# Reading a helical binding site, swap by swap

A phenylalanine, with its flat, water-avoiding ring, sits between a leucine and a lysine on a helix of our target, a DM2 domain-containing protein from a viral metagenome. What should a binder offer such a surface?

Target sequence: MAEELSDVTEKVKEYAELSKTIKITQEKLKVLNKKKKILYKEVVPKLKTSNVTRCNLPFGTLKVVKTKRKVAPNKGSMKDRYISFFNTIAISQEYHSASPEERAELLFKFIYVDSVEFKEEHSISMTYSKEFKDQFKQLSI

Starting minibinder, 86 residues: SERIRELRQEIRDDKGYLEELEILLNAIKKKQAEKDDDDDDDEDDELARLMRSKNAAKFVEDLMDFFREMIRDLERELREEERRQQ

Every structure and every effect on binding here is computed rather than measured. Each candidate makes its swaps in the template, the best binder so far. Swaps come in pairs, so neither alone can be assigned the outcome.

## L24S + I28W

Q: What if binder helix 1 trades a leucine for a small polar serine, and an isoleucine for tryptophan?

A: The candidate ranks worse. Neither it nor the starting design has a reliable placement on the target, so contacts cannot explain the difference.

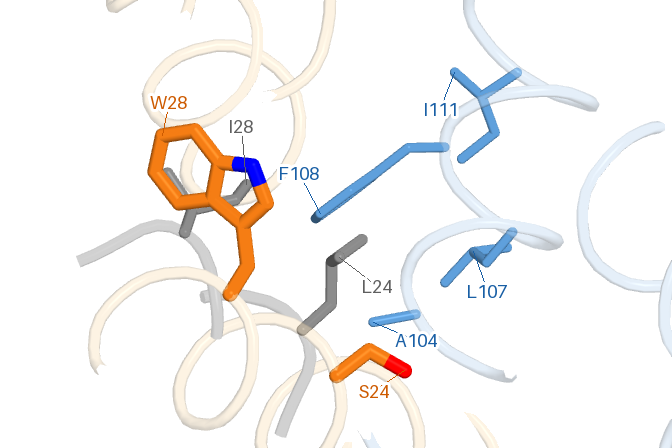
L24S + I28W near target A104, L107, F108 and I111, with old side chains gray, new ones orange and target residues blue. In every panel, a dashed line is a polar contact in that particular model; the description keeps to bonds found in a majority of the models.

## E20L + F67Y

Q: What comes of removing a charge from helix 1 and adding a hydroxyl to helix 3?

A: Computed binding goes down. The binder's position is still uncertain, leaving no contacts to interpret, and the starting design remains the template.

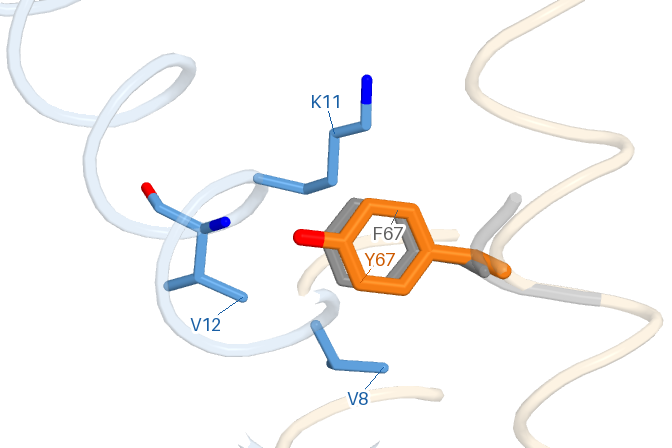
F67Y, with the designs superimposed, near target V8, K11 and V12.

## Y17N + F59Y

Q: Suppose a helix 1 tyrosine shrinks to asparagine while a helix 3 phenylalanine gains a hydroxyl. What follows?

A: This candidate ranks far better and becomes the template. A defined binding arrangement now emerges: binder N17 rests against target F86, and binder Y59 against target F108 and Y112. The smaller residue may ease crowding, or the tyrosine may suit a partly exposed aromatic patch.

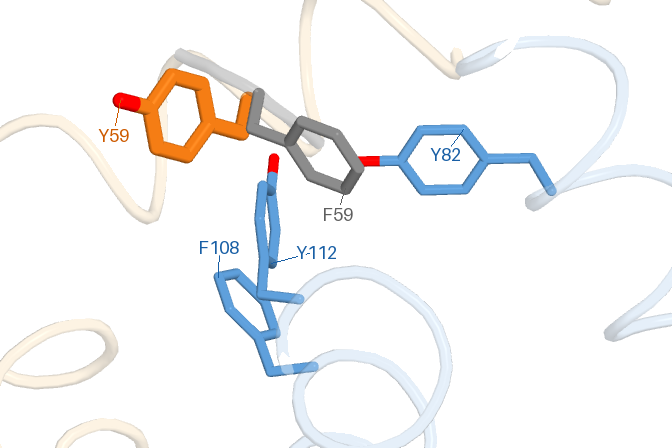
F59Y, with the designs superimposed, near target Y82, F108 and Y112.

## A27G + Y59W

Q: How does the binder fare without the methyl at 27 and with a larger ring at 59?

A: The pair is predicted to be strongly deleterious. In the template, A27 touches target P100 and Y59 meets target F108 and Y112; the candidate cannot be placed reliably. Glycine may loosen helix 1, and tryptophan may be too broad.

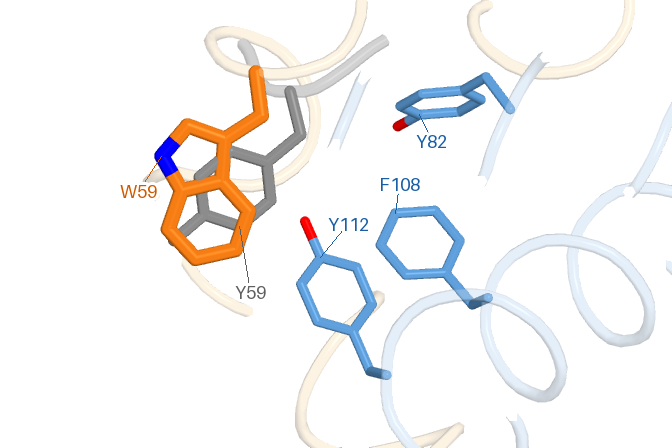
Y59W beside target Y82, F108 and Y112.

## E46K + L50F

Q: What do a charge reversal and a new aromatic ring do on helix 2?

A: Computed binding drops sharply. The template's E46 forms a salt bridge with target K70, and its L50 lies against target F108 and Y112. The candidate has no settled position, perhaps because the lysines repel or the rings collide.

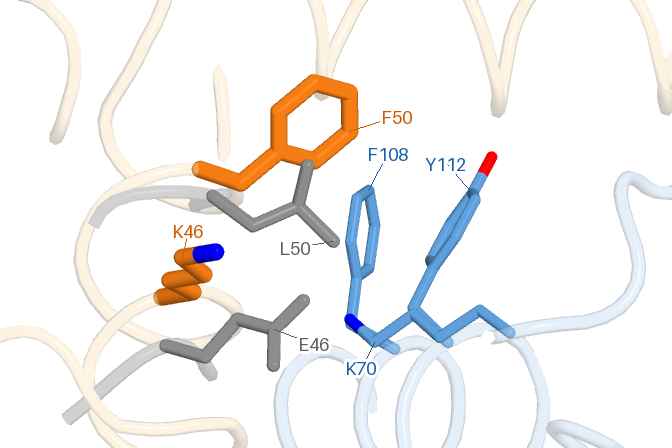
E46K + L50F, with the designs superimposed, near target K70, F108 and Y112.

## L24Y + A56E

Q: What about tyrosine at 24 on helix 1 and glutamate at 56 on helix 3?

A: The result is far inferior by the score, with no dependable placement. The template's L24 nestles among target P100, R103, A104 and L107, while its A56 touches target F108. Tyrosine may overfill the first spot, and a charge is probably unwelcome in the second.

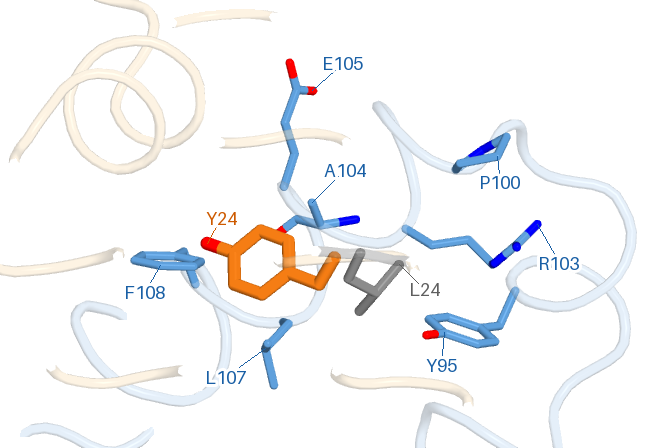
L24Y, with the designs superimposed, among target P100, R103, A104 and L107.

## A56Y + F66W

Q: How does helix 3 respond to added aromatic bulk?

A: The candidate ranks far worse. The template sets A56 against target F108 and F66 against target K79 and I83, but with the swaps the arrangement becomes uncertain. Either larger side chain could hold the helix away from the target.

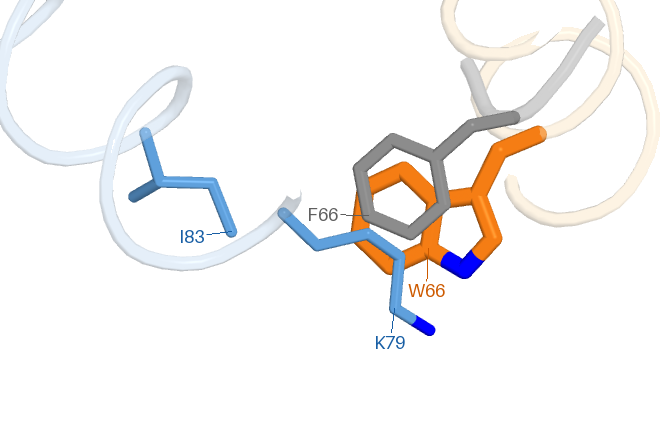
F66W beside target K79 and I83.

## L47V + L63M

Q: What happens when a helix 2 leucine becomes valine and a helix 3 leucine becomes methionine?

A: Computed binding goes up, and both swaps join the template. Binder position 47 exchanges target F108 for E105 while keeping K109. Binder position 63 keeps target Y82 and adds K79. Flexible methionine may follow the surface more closely, since even lysine offers a hydrocarbon stem to lean on.

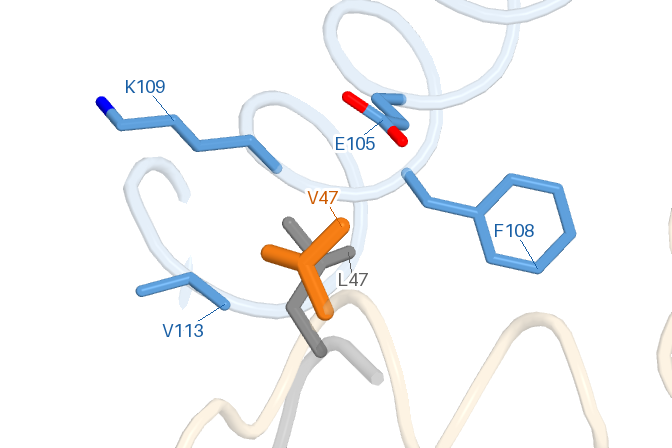
L47V near target E105, F108, K109 and V113.

## L24F + M63Q

Q: What is the effect of a purely nonpolar ring at 24 and an amide at 63?

A: Together they are predicted to be highly deleterious. The template's L24 fits among target P100, R103, A104 and L107, and its M63 meets target K79 and Y82; the candidate finds no clear placement. The ring may be too wide, or glutamine too polar.

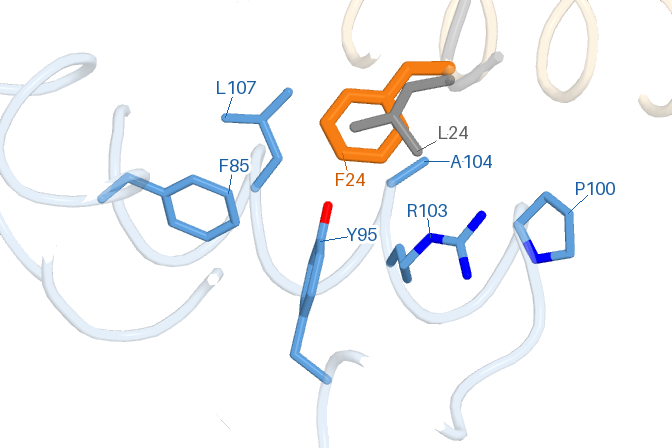
L24F among target Y95, P100, R103, A104 and L107.

## E20W + I23L

Q: On helix 1, what if glutamate becomes tryptophan and isoleucine becomes leucine?

A: Computed binding falls steeply. The template's E20 touches target F86, hydrogen-bonds to target Y95 and pairs with target R103, while its I23 meets target P100. Tryptophan cannot reproduce that charge pairing, which may be one reason the binder's position becomes uncertain.

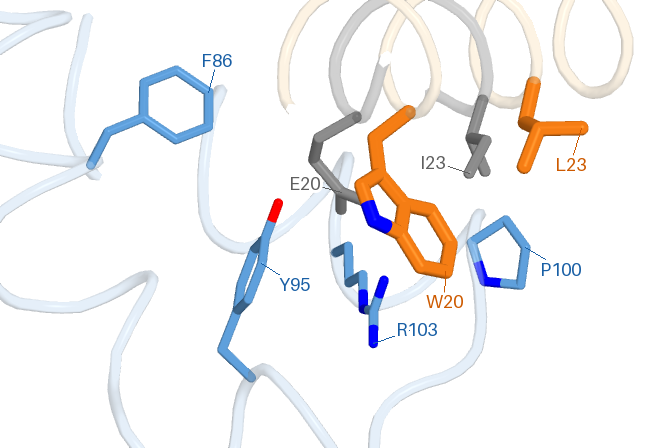
E20W + I23L near target F86, Y95, P100 and R103.

## L21M + V47N

Q: Where do methionine on helix 1 and asparagine on helix 2 leave the design?

A: It ranks far worse. Binder position 21 keeps target F86 but loses Y82, and position 47 lets go of target E105 and K109. Elsewhere, binder Y59 loses target Y112, and binder F66 trades target I83 for K75. Polar asparagine may be a poor substitute for valine's packing surface.

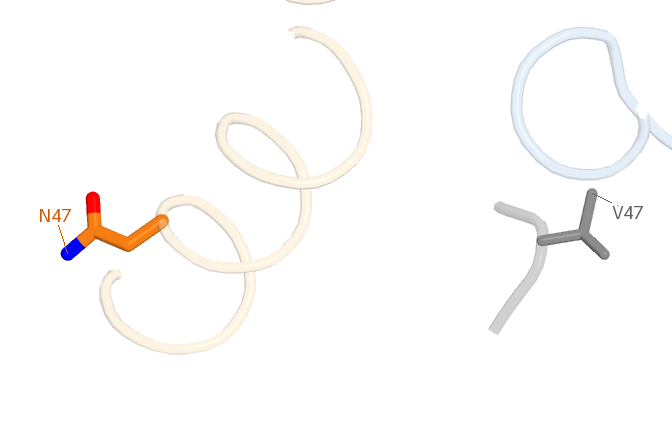
V47N, with the designs superimposed and no target residue close enough to draw.

## D13N + M51L

Q: What follows from neutralizing a helix 1 aspartate and replacing a helix 2 methionine with leucine?

A: The pair is predicted to be beneficial and is carried forward. Binder position 13 has no lasting target contact before or after, and L51 meets target A104, E105 and F108 just as methionine does. The contacts do not explain the gain.

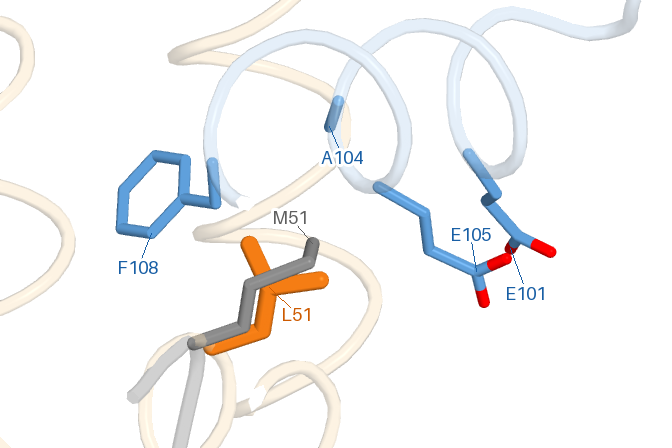
M51L near target E101, A104, E105 and F108.

## K31N + A56I

Q: How do a shorter, neutral residue at 31 on helix 1 and a branched one at 56 compare with the template?

A: They are far inferior by the score. Binder position 31 loses a glancing contact with target E101. I56 still touches target F108, but binder Y59 no longer does. Binder L24 and M63 lose target P100 and L107 respectively, despite gains elsewhere on helix 1. The extra bulk at 56 may displace its neighbors.

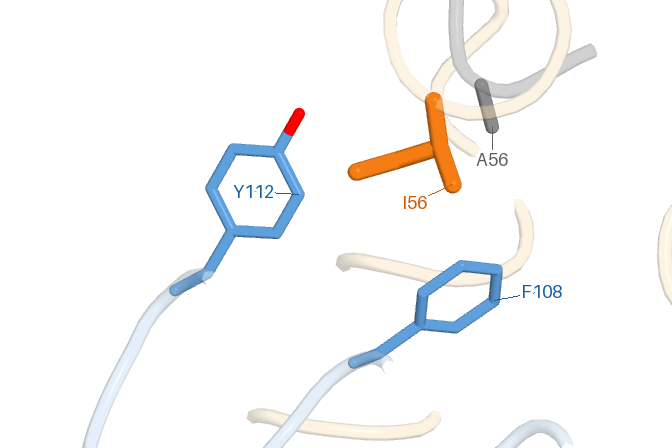
A56I, with the designs superimposed, beside target F108 and Y112.

## E20L + F66L

Q: What if leucine replaces both a glutamate and a phenylalanine?

A: Computed binding goes far down. Binder L20 touches target F86 and R103 but lacks the salt bridge and the hydrogen bond to target Y95. Binder L66 keeps target K79 and loses Y82 and I83. The binder shifts, with L24 and A27 leaving target P100, which suggests that lost polar bonds, shorter reach or both disturb its alignment.

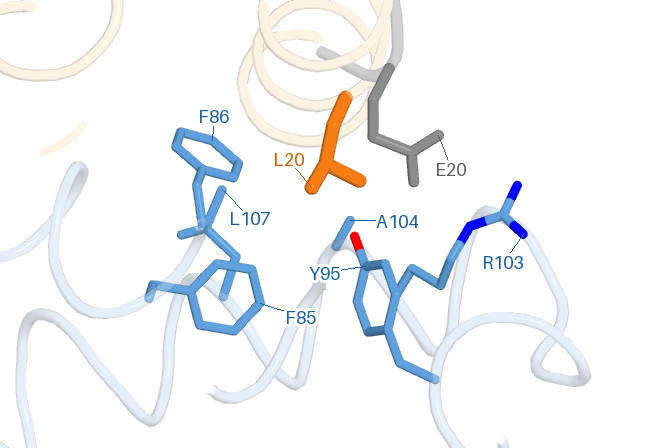
E20L near target F86, Y95 and R103.

## I23V + L24Q

Q: What do a smaller residue at 23 and a polar one at 24 bring to helix 1?

A: The candidate ranks far worse. Binder V23 retains target P100. Binder Q24 keeps target A104 and L107 and gains a hydrogen bond to Y95, but loses P100 and R103. The new bond may not repay the lost packing and the cost of taking an amide out of water.

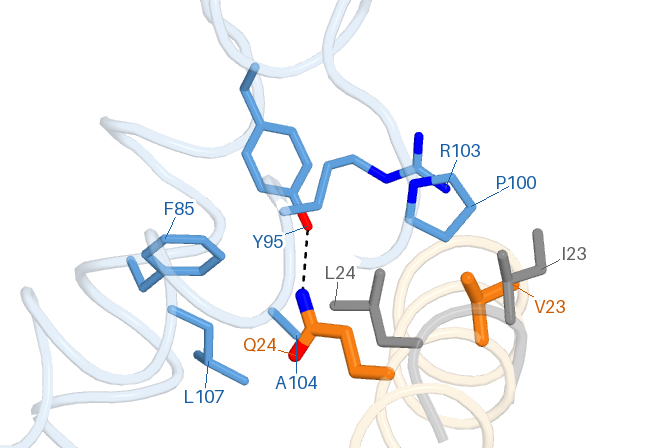
I23V + L24Q near target Y95, P100, R103, A104 and L107.

## L24A + F66P

Q: What results from alanine at 24 and proline at 66?

A: The prediction is strongly deleterious. Of leucine's target partners, binder A24 keeps only A104. Binder P66 merely grazes target K79, losing Y82 and I83. Nearby, binder M63 trades target L107 and I111 for M78 and K79, and binder F67 loses target F86. Alanine probably leaves a gap, and proline may distort helix 3.

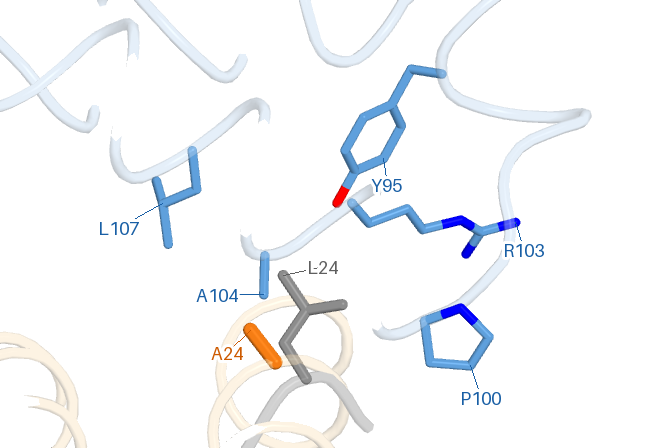
L24A among target P100, R103, A104 and L107.

## A27G + K31R

Q: How does helix 1 fare with glycine at 27 and arginine at 31?

A: This candidate is far inferior by the score. Binder R31 forms a salt bridge with target E105, where lysine only brushes E101, but binder G27 loses target P100. Binder Y59 also leaves target F108, and binder M63 leaves target L107 and I111. The added charge pair seems unable to offset the disturbed packing.

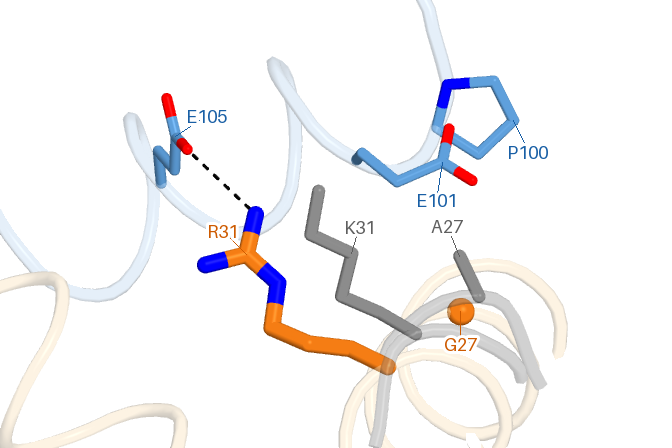
A27G + K31R near target P100, E101 and E105.

## The resulting design

The best design is the D13N + M51L candidate, which also carries Y17N + F59Y and L47V + L63M. It ranks far better than the start, and its interface is predicted with confidence.

Final sequence: SERIRELRQEIRNDKGNLEELEILLNAIKKKQAEKDDDDDDDEDDEVARLLRSKNAAKYVEDMMDFFREMIRDLERELREEERRQQ

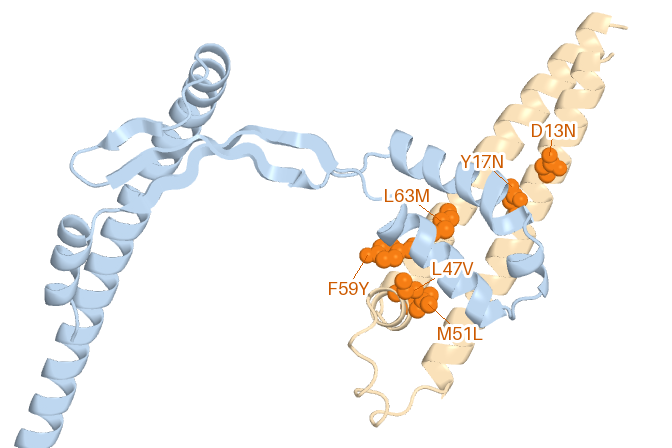
The whole final complex, with the target pale blue, the binder pale orange and side chains that differ from the start as orange spheres.

## What this target wants

The predictions favor a close nonpolar fit around target F108, supplied by binder I28, L50, L51, A56, Y59 and V60. Binder L50 and Y59 also cover target Y112, while compact V47 lies against target E105 and K109.

On helix 1, they favor leucine at 24, among target P100, R103, A104 and L107, with binder I23 and A27 also covering the proline. Glutamate at 20 provides polar bonds to target Y95 and R103, and binder N17 and L21 meet target F86. On helix 3, flexible M63 reaches target Y82, L107 and I111, while the rings of binder F66 and F67 cover target K79, Y82, I83 and F86.

Although paired swaps leave individual causes uncertain, the predictions disfavor aromatic, small or polar replacements at binder position 24, larger residues at 56, and loss of the glutamate at 20. They also weigh against glycine at 27, amides at 47 or 63, tryptophan at 59 and replacing F66. Overall, they favor preserving well-sized packing over gaining a hydrogen bond or salt bridge at its expense.